The target is the regulatory protein TetR from Bacillota.

Target sequence: MGRKTNKMSPSEKILHTAFECLSARGYANVSMRNIADEAGVALSQLTYYYRNKETLFLEVIHLMMLQYLREIEKKLETAADTKQKLASLIEFFKDLLRDNPKLLKLFIDFTAQALWIPSFREHLDNLFHRLAELIERNLLTDTETANRYPGYSAQSVSKLILGALFGTSIQIILGSSRDDSLESLYLAESLLN

Starting minibinder sequence: MESVWDLYDKLSPERRRRFFLYLAYRVHEGLAPSGHENLTEEELREAWDKFMELMEEEDAEEQ

The two are predicted to dock like this:
Amino acid sequence: MGRKTNKMSPSEKILHTAFECLSARGYANVSMRNIADEAGVALSQLTYYYRNKETLFLEVIHLMMLQYLREIEKKLETAADTKQKLASLIEFFKDLLRDNPKLLKLFIDFTAQALWIPSFREHLDNLFHRLAELIERNLLTDTETANRYPGYSAQSVSKLILGALFGTSIQIILGSSRDDSLESLYLAESLLN
Amino acid sequence: MESVWDLYDKLSPERRRRFFLYLAYRVHEGLAPSGHENLTEEELREAWDKFMELMEEEDAEEQ
Repeated sequence: MGRKTNKMSPSEKILHTAFECLSARGYANVSMRNIADEAGVALSQLTYYYRNKETLFLEVIHLMMLQYLREIEKKLETAADTKQKLASLIEFFKDLLRDNPKLLKLFIDFTAQALWIPSFREHLDNLFHRLAELIERNLLTDTETANRYPGYSAQSVSKLILGALFGTSIQIILGSSRDDSLESLYLAESLLN
Repeated sequence: MESVWDLYDKLSPERRRRFFLYLAYRVHEGLAPSGHENLTEEELREAWDKFMELMEEEDAEEQ
């Protein structure tokens, strides 16, 4: 499919280009002008859709996470039992590290920026709550599983599982080898067994 | 009928990403006023139907 047959609107091209630039170079090293030039649009056209770099980065992150949240949810819903659901979640993280490390790098960058930018923090907090709720709904509705962590809420256990998967993924991507040990991700299974 | 999400799952990885970009476009143009996270079934179906029309046009132009 060639460029002239591409039916992407200007706003779609801008978001696509922003994702590529931000994930390749990091938020601090990319300007609105860089993105406009790479997207082949005037800077004024870019700022018509997205007022500034913060707004554009928020939208990029939001859309990518919505896509992947939807895809995780579908994998979890189609898995037959709690054990298969956990395996699917771990597989999702493995696939992300192997096939789309750009998304994880972008998310790590977003997390770092969220320490200082209140609007980013609000979005990140909401996203973490939604991921934890997804985990709770799919993995902790089993009474036996919930009883494994007596004295703790299902929400807290879900946040721990999310934190373990995310933190392990960060260490793997920073370890200079994408094929570095995935054993840490498989150890996350023991959190429910 | 299948839900939009069941149909979405049959798309290539590239087209799945493009559908989410298209949803953002529709939100920005006021064609999906409920927003990305609160799309009604009607808004989602309208987005899907139009998106697939565009993909069919692209496929026809590739011949």

All structures and changes in binding described here are computed predictions, not measurements.

Step 1. Binder Y8, in helix 1, hydrogen-bonds to target E71. What does Y8->F do?

Prediction: The variant is far inferior to the start by the score, and cannot be placed reliably on the target. Phenylalanine keeps the ring but lacks the hydroxyl, so the bond to E71 probably matters. The start remains the working design.

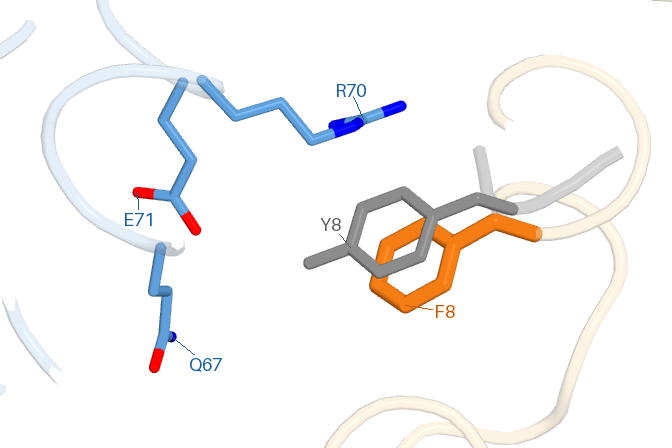
Y8->F, with the old side chain in gray, the new one in orange, and target Q67, R70 and E71 in blue. Here and below, any dashes link polar atoms that lie close in one sampled model; the discussion ignores those that don't recur across predictions.

Step 2. Binder R17, in helix 2, only grazes target F19, M64, Q67, Y68 and N100. How does R17->E fare?

Prediction: By the score it is much inferior, with no dependable binding pose. The new acid may be repelled by nearby target E20.

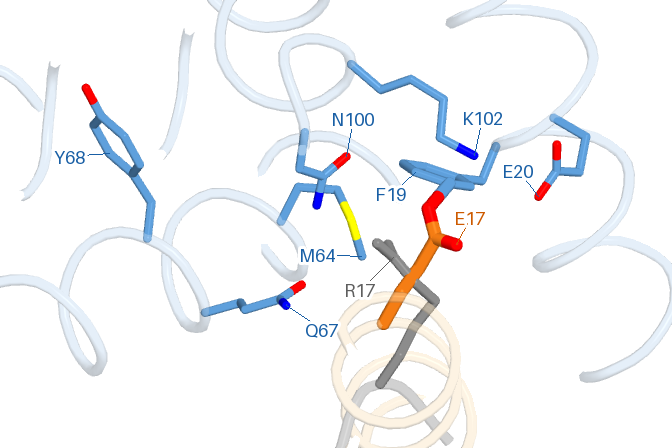
R17->E near target F19, E20, M64 and Q67.

Step 3. In binder helix 2, A24 rests against target L63 and E29 brushes Y49. Binder loop residue E37 hydrogen-bonds to target H62, lies against H62 and L66, and forms a salt bridge with R130. What comes of A24->S + E29->Q + E37->D?

Prediction: The combination scores as far inferior, and its placement is uncertain. The shorter aspartate might fall short of R130, but the mutations cannot be judged separately.

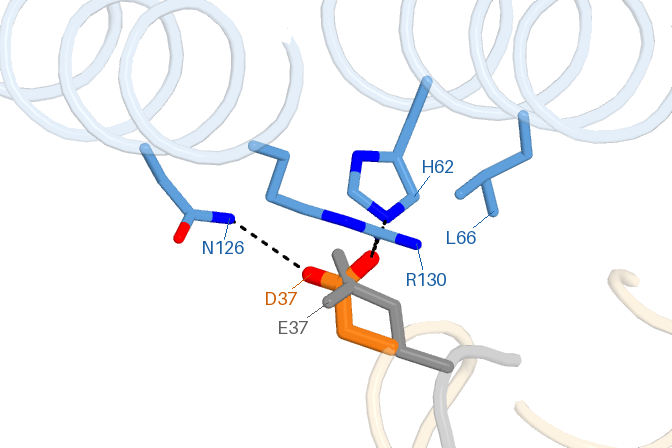
E37->D with target H62, L66, N126 and R130.

Step 4. What if E37->V alone replaces that partner of target H62, L66 and R130?

Prediction: This is also greatly inferior by the score, and no convincing complex emerges. Valine's side chain can make neither the hydrogen bond nor the salt bridge, a plausible cause.

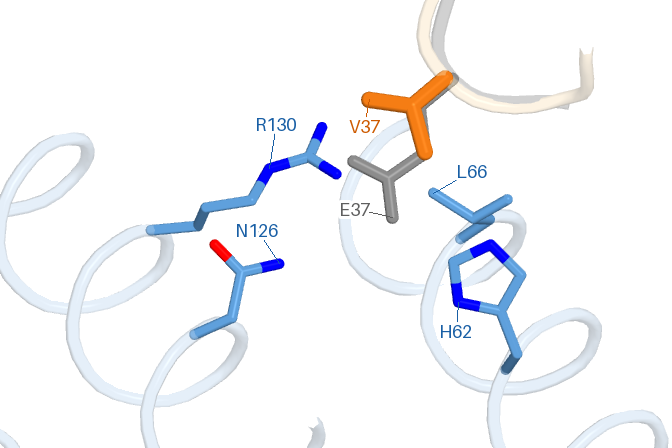
E37->V laid onto the working design's pose, beside target H62, L66 and R130.

Step 5. Binder W5, in helix 1, leans on target R70 and hydrogen-bonds to it through the backbone. What follows from W5->T?

Prediction: The score marks it as far inferior, and the pose is unresolved. Threonine probably cannot replace the broad face that tryptophan offers an arginine.

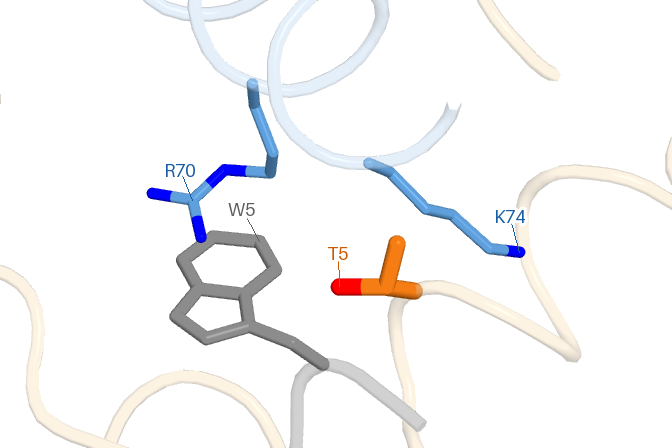
W5->T beside target R70 and K74.

Step 6. Binder E29 hardly reaches target Y49. What is the effect of E29->I?

Prediction: The result is much inferior by the score, with no trustworthy placement. So faint a contact does not explain so large a loss.

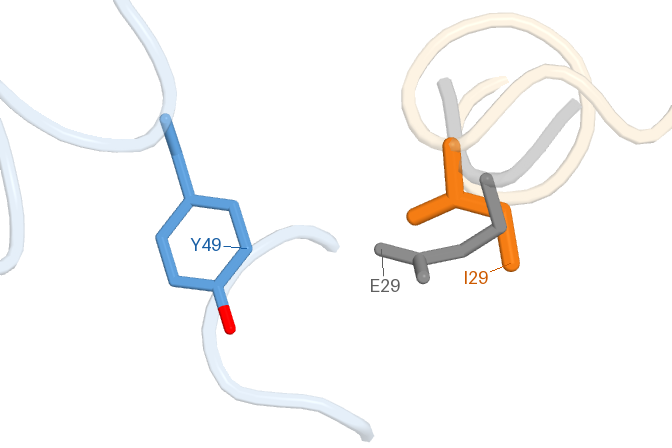
E29->I next to target Y49.

Step 7. Binder H36, in the loop, hydrogen-bonds to target E59 and sits against L63 and L66. How does H36->D compare?

Prediction: The score is about level, so the working design stays. D36 hydrogen-bonds to target H62, a bond binder E37 loses, and touches H62 and L66. It also puts negative charge near target E59, and binder E58 loses its packing against target N6. Gains and costs may cancel.

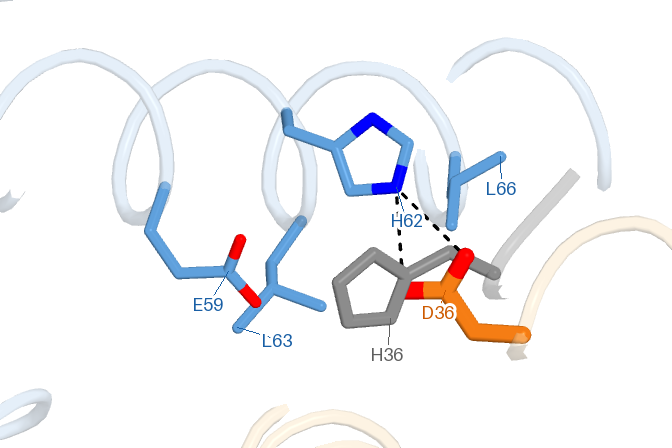
H36->D among target E59, H62, L63 and L66.

Step 8. What happens when E29->K reverses the charge at the binder's light contact with target Y49?

Prediction: It is far inferior by the score, and the binding mode is unclear. Every replacement tried here removes a negative charge, which may matter, though the contacts do not show why.

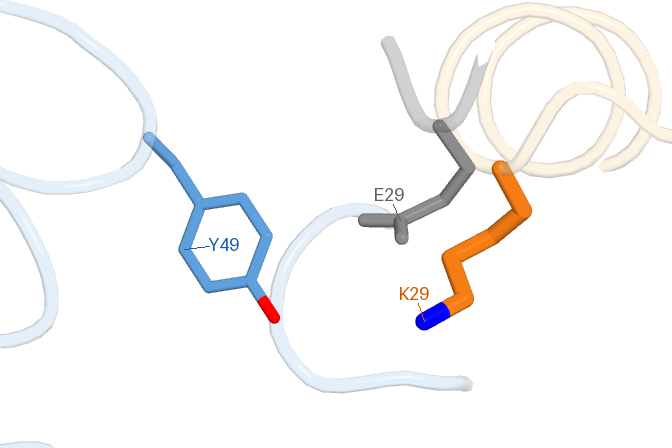
E29->K next to target Y49.

Step 9. Binder Y22, in helix 2, lies against target E12. In helix 3, binder E57 skims target K7, while binder E58 lines target T5, N6 and K7 and hydrogen-bonds to the K7 backbone. What about Y22->I + E57->K + E58->R?

Prediction: This set scores as greatly inferior and yields no reliable pose. Positive charges may be unwelcome beside the target's basic N-terminal stretch, though losing the tyrosine could also contribute.

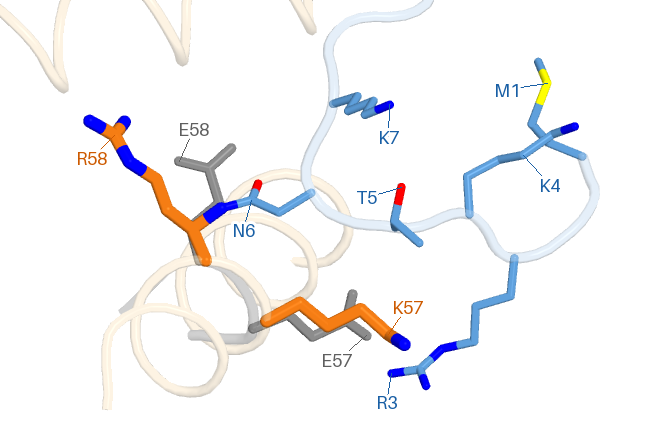
E57->K + E58->R near target R3, K4, T5, N6 and K7.

Step 10. Binder L21, in helix 2, contacts target E12, L15 and H16. What does L21->F bring?

Prediction: The variant is far superior by the score and becomes the working design. F21 gives up target E12, keeps L15 and H16, and reaches F19, L63 and M64. The larger ring seems to fill a hydrophobic hollow between target helices. Elsewhere, binder Y8 settles against target E71, while packing against target H62 and T5 lessens.

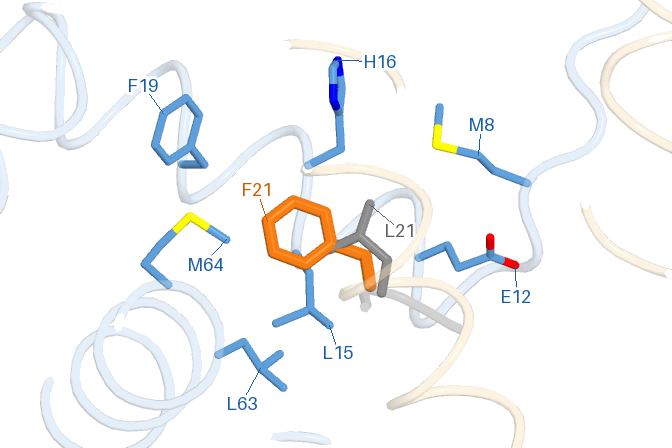
L21->F among target L15, H16, F19, L63 and M64.

Step 11. Binder H28, in helix 2, hydrogen-bonds to target Y50 in the starting design but now has no consistent partner. Where does H28->R lead?

Prediction: Superior by the score, this mutation is carried forward. R28 lies along target Y49 and hydrogen-bonds to its backbone, probably thanks to arginine's longer reach. Binder H36 meanwhile loses its packing against target L63.

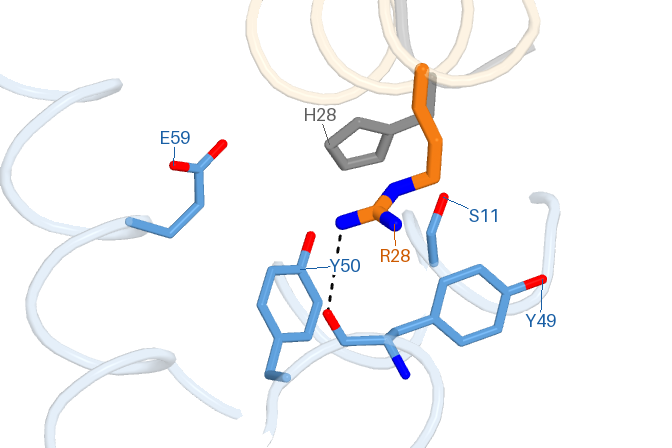
H28->R with target S11, Y49, Y50 and E59.

Step 12. In helix 2, binder Y25 covers target S9 and E12, and binder R28 holds target Y49. In helix 3, binder E61 touches target T5 and pairs with the charge of K7. How does Y25->L + R28->V + E61->T turn out?

Prediction: The score rates it far inferior, and no credible pose is found. The shorter side chains likely give up several interactions, with no single mutation identifiable as the cause.

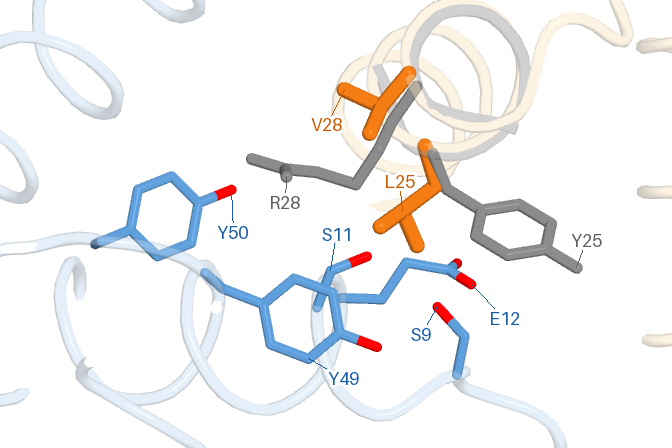
Y25->L + R28->V laid onto the working design's pose, near target S9, E12, Y49 and Y50.

Step 13. Binder E14, in helix 2, grazes target H16. Binder R17 now rests on target F19 and M64 and forms a salt bridge with E20, while binder H36 touches target L66. What results from E14->D + R17->Q + H36->V?

Prediction: The trio is superior by the score and joins the working design. D14 still only grazes H16, Q17 keeps F19 and M64 without the salt bridge, and V36 meets both target L63 and L66. Binder F21 stops packing against target F19. Valine plausibly suits the leucine pair, but the gain belongs to the whole set.

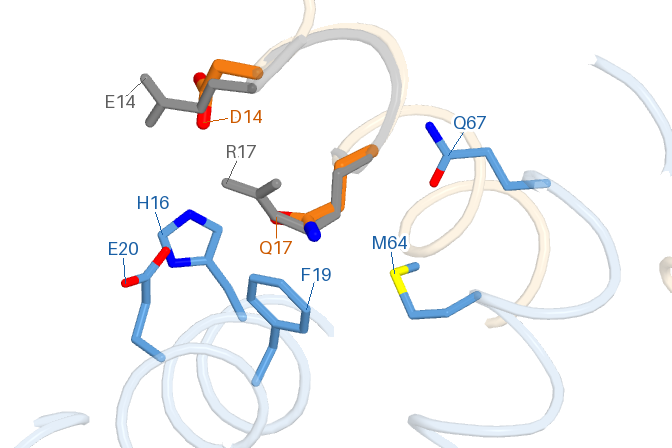
E14->D + R17->Q near target H16, F19, E20 and M64.

Step 14. Binder Q17 touches target F19 and M64, binder F21 nestles among target L15, H16, L63 and M64, and binder E58 holds target T5 through K7. What does Q17->I + F21->Y + E58->A do?

Prediction: By the score, this variant is far inferior. I17 merely brushes target Q67, Y21 trades target M64 for E12, and A58 scarcely reaches K7, losing the backbone hydrogen bond. The lost contacts, a hydroxyl in a hydrophobic site, or both could be responsible.

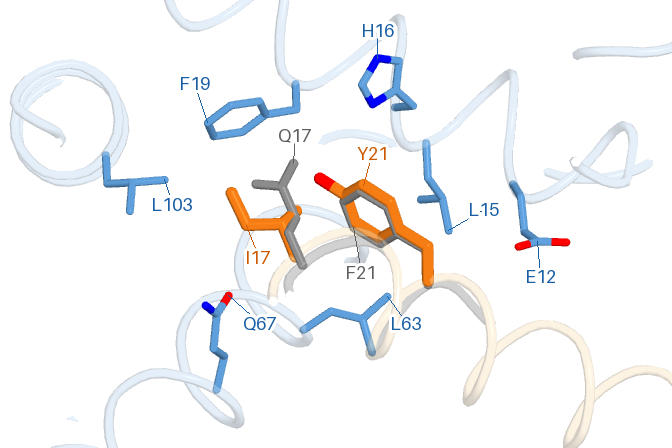
Q17->I + F21->Y with target E12, L15, H16, F19, L63 and Q67.

Step 15. Binder D9, in helix 1, forms a salt bridge with target K74. How does D9->A fare?

Prediction: The score hardly moves, and D9 is retained. Alanine finds no lasting contact. The bridge may be dispensable because binder D6 also pairs with K74.

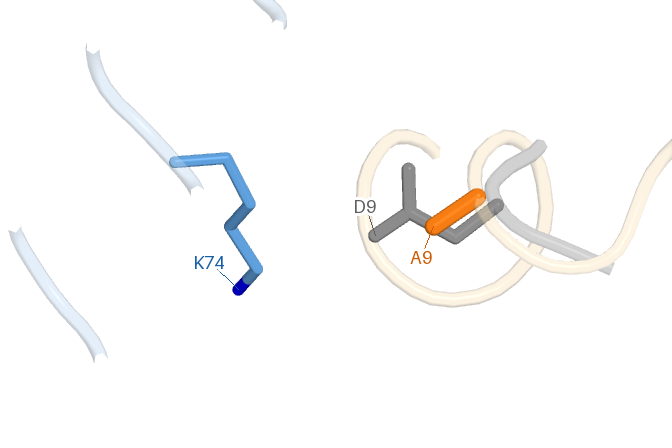
D9->A beside target K74.

Step 16. Binder R16, in helix 2, now makes only glancing contact with target Q67 and E71. What follows from R16->K?

Prediction: The two score about equally, so R16 stays. Lysine keeps the charge and the same faint contacts, which probably explains the tie. Binder R28 gains a hydrogen bond to target Y50 without evident benefit.

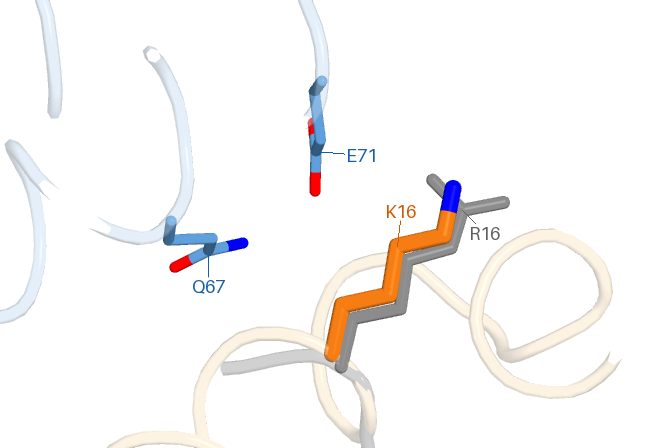
R16->K near target Q67 and E71.

Step 17. Binder A24 sits against target L63. What is the effect of A24->Q?

Prediction: The score is essentially unchanged, and the mutation is not kept. Q24 touches target L15, E59 and L63 and hydrogen-bonds to E59, while binder R28 bonds to target Y50. However, binder E58 loses its bond to the target K7 backbone, perhaps offsetting these gains.

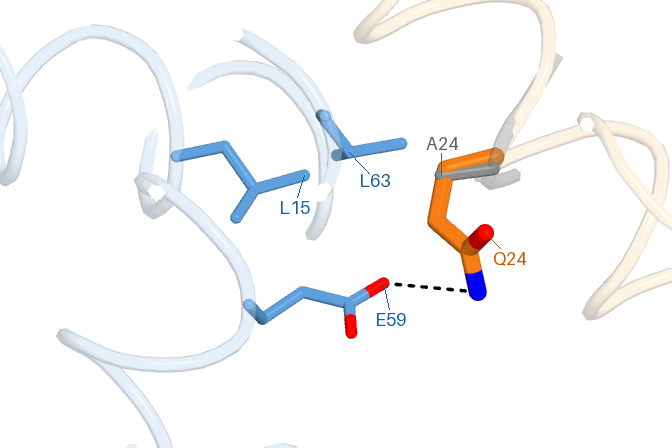
A24->Q among target L15, E59 and L63.

Step 18. Binder R18, in helix 2, lightly contacts target N6, K7, M8, E12 and H16. How does R18->D compare?

Prediction: It is inferior by the score. D18 lies against target R3 and hydrogen-bonds to its backbone. Binder M55 and E58 also engage R3, and binder D14 meets target M1. Target K7, though, loses its packing with binder L54, its salt bridge with binder E57 and its backbone bond to E58. Exchanging K7 for R3 appears to be a poor trade.

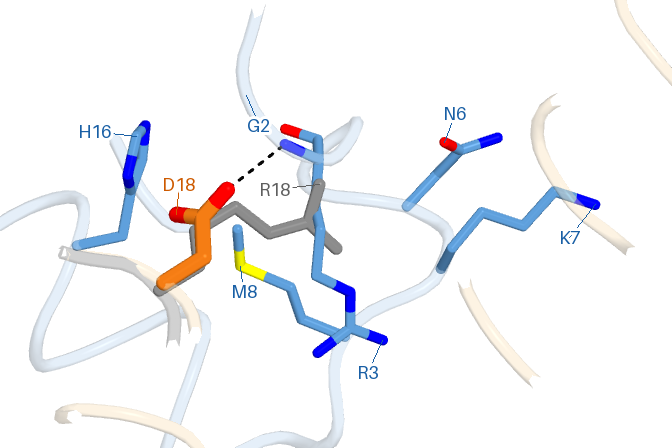
R18->D near target R3, N6, K7, M8 and H16.

The best design overall is the working design from step 13, carrying E14->D + R17->Q + L21->F + H28->R + H36->V. It is far superior to the start by the score, and its interface is predicted with confidence.

Final sequence: MESVWDLYDKLSPDRRQRFFFYLAYRVREGLAPSGVENLTEEELREAWDKFMELMEEEDAEEQ

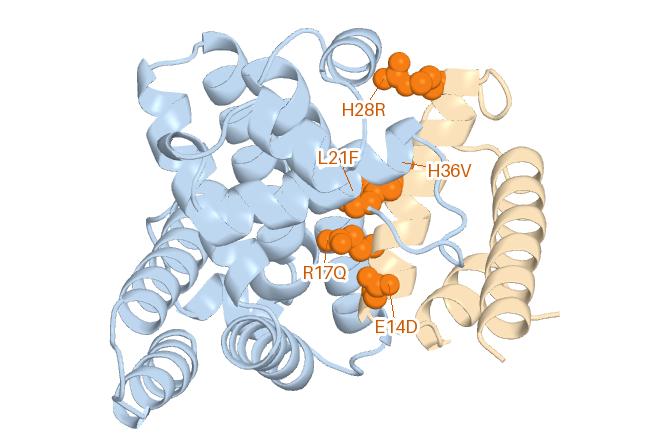
The final complex, with the target in pale blue, the binder in pale orange and the side chains that differ from the start as orange spheres.

The predictions favor a binder centered on the target's hydrophobic patch of L15, F19, L63, M64 and L66. Phenylalanine at binder position 21 gives the clearest gain, with F20, A24, Q17 and V36 covering the surrounding surface. Position 24 also tolerates glutamine, although its extra contacts bring no predicted gain in binding.

Around that center, the predictions favor binder W5 against target R70, the hydroxyl of binder Y8 toward target E71, arginine at binder position 28 reaching target Y49, and glutamate at binder position 37 facing target R130. Binder L54 and the acidic E57, E58 and E61 hold target K7, while binder Y22 and Y25 cover target E12, though none of these is tested alone. Binder position 9 accepts alanine, and position 16 accepts lysine.

They disfavor an acid at binder position 17 or 18, the tested replacements of W5, Y8 and E37, and changes that loosen the modelled hold on target K7. They also favor keeping binder E29, so a residue with little target contact should not be assumed free to change.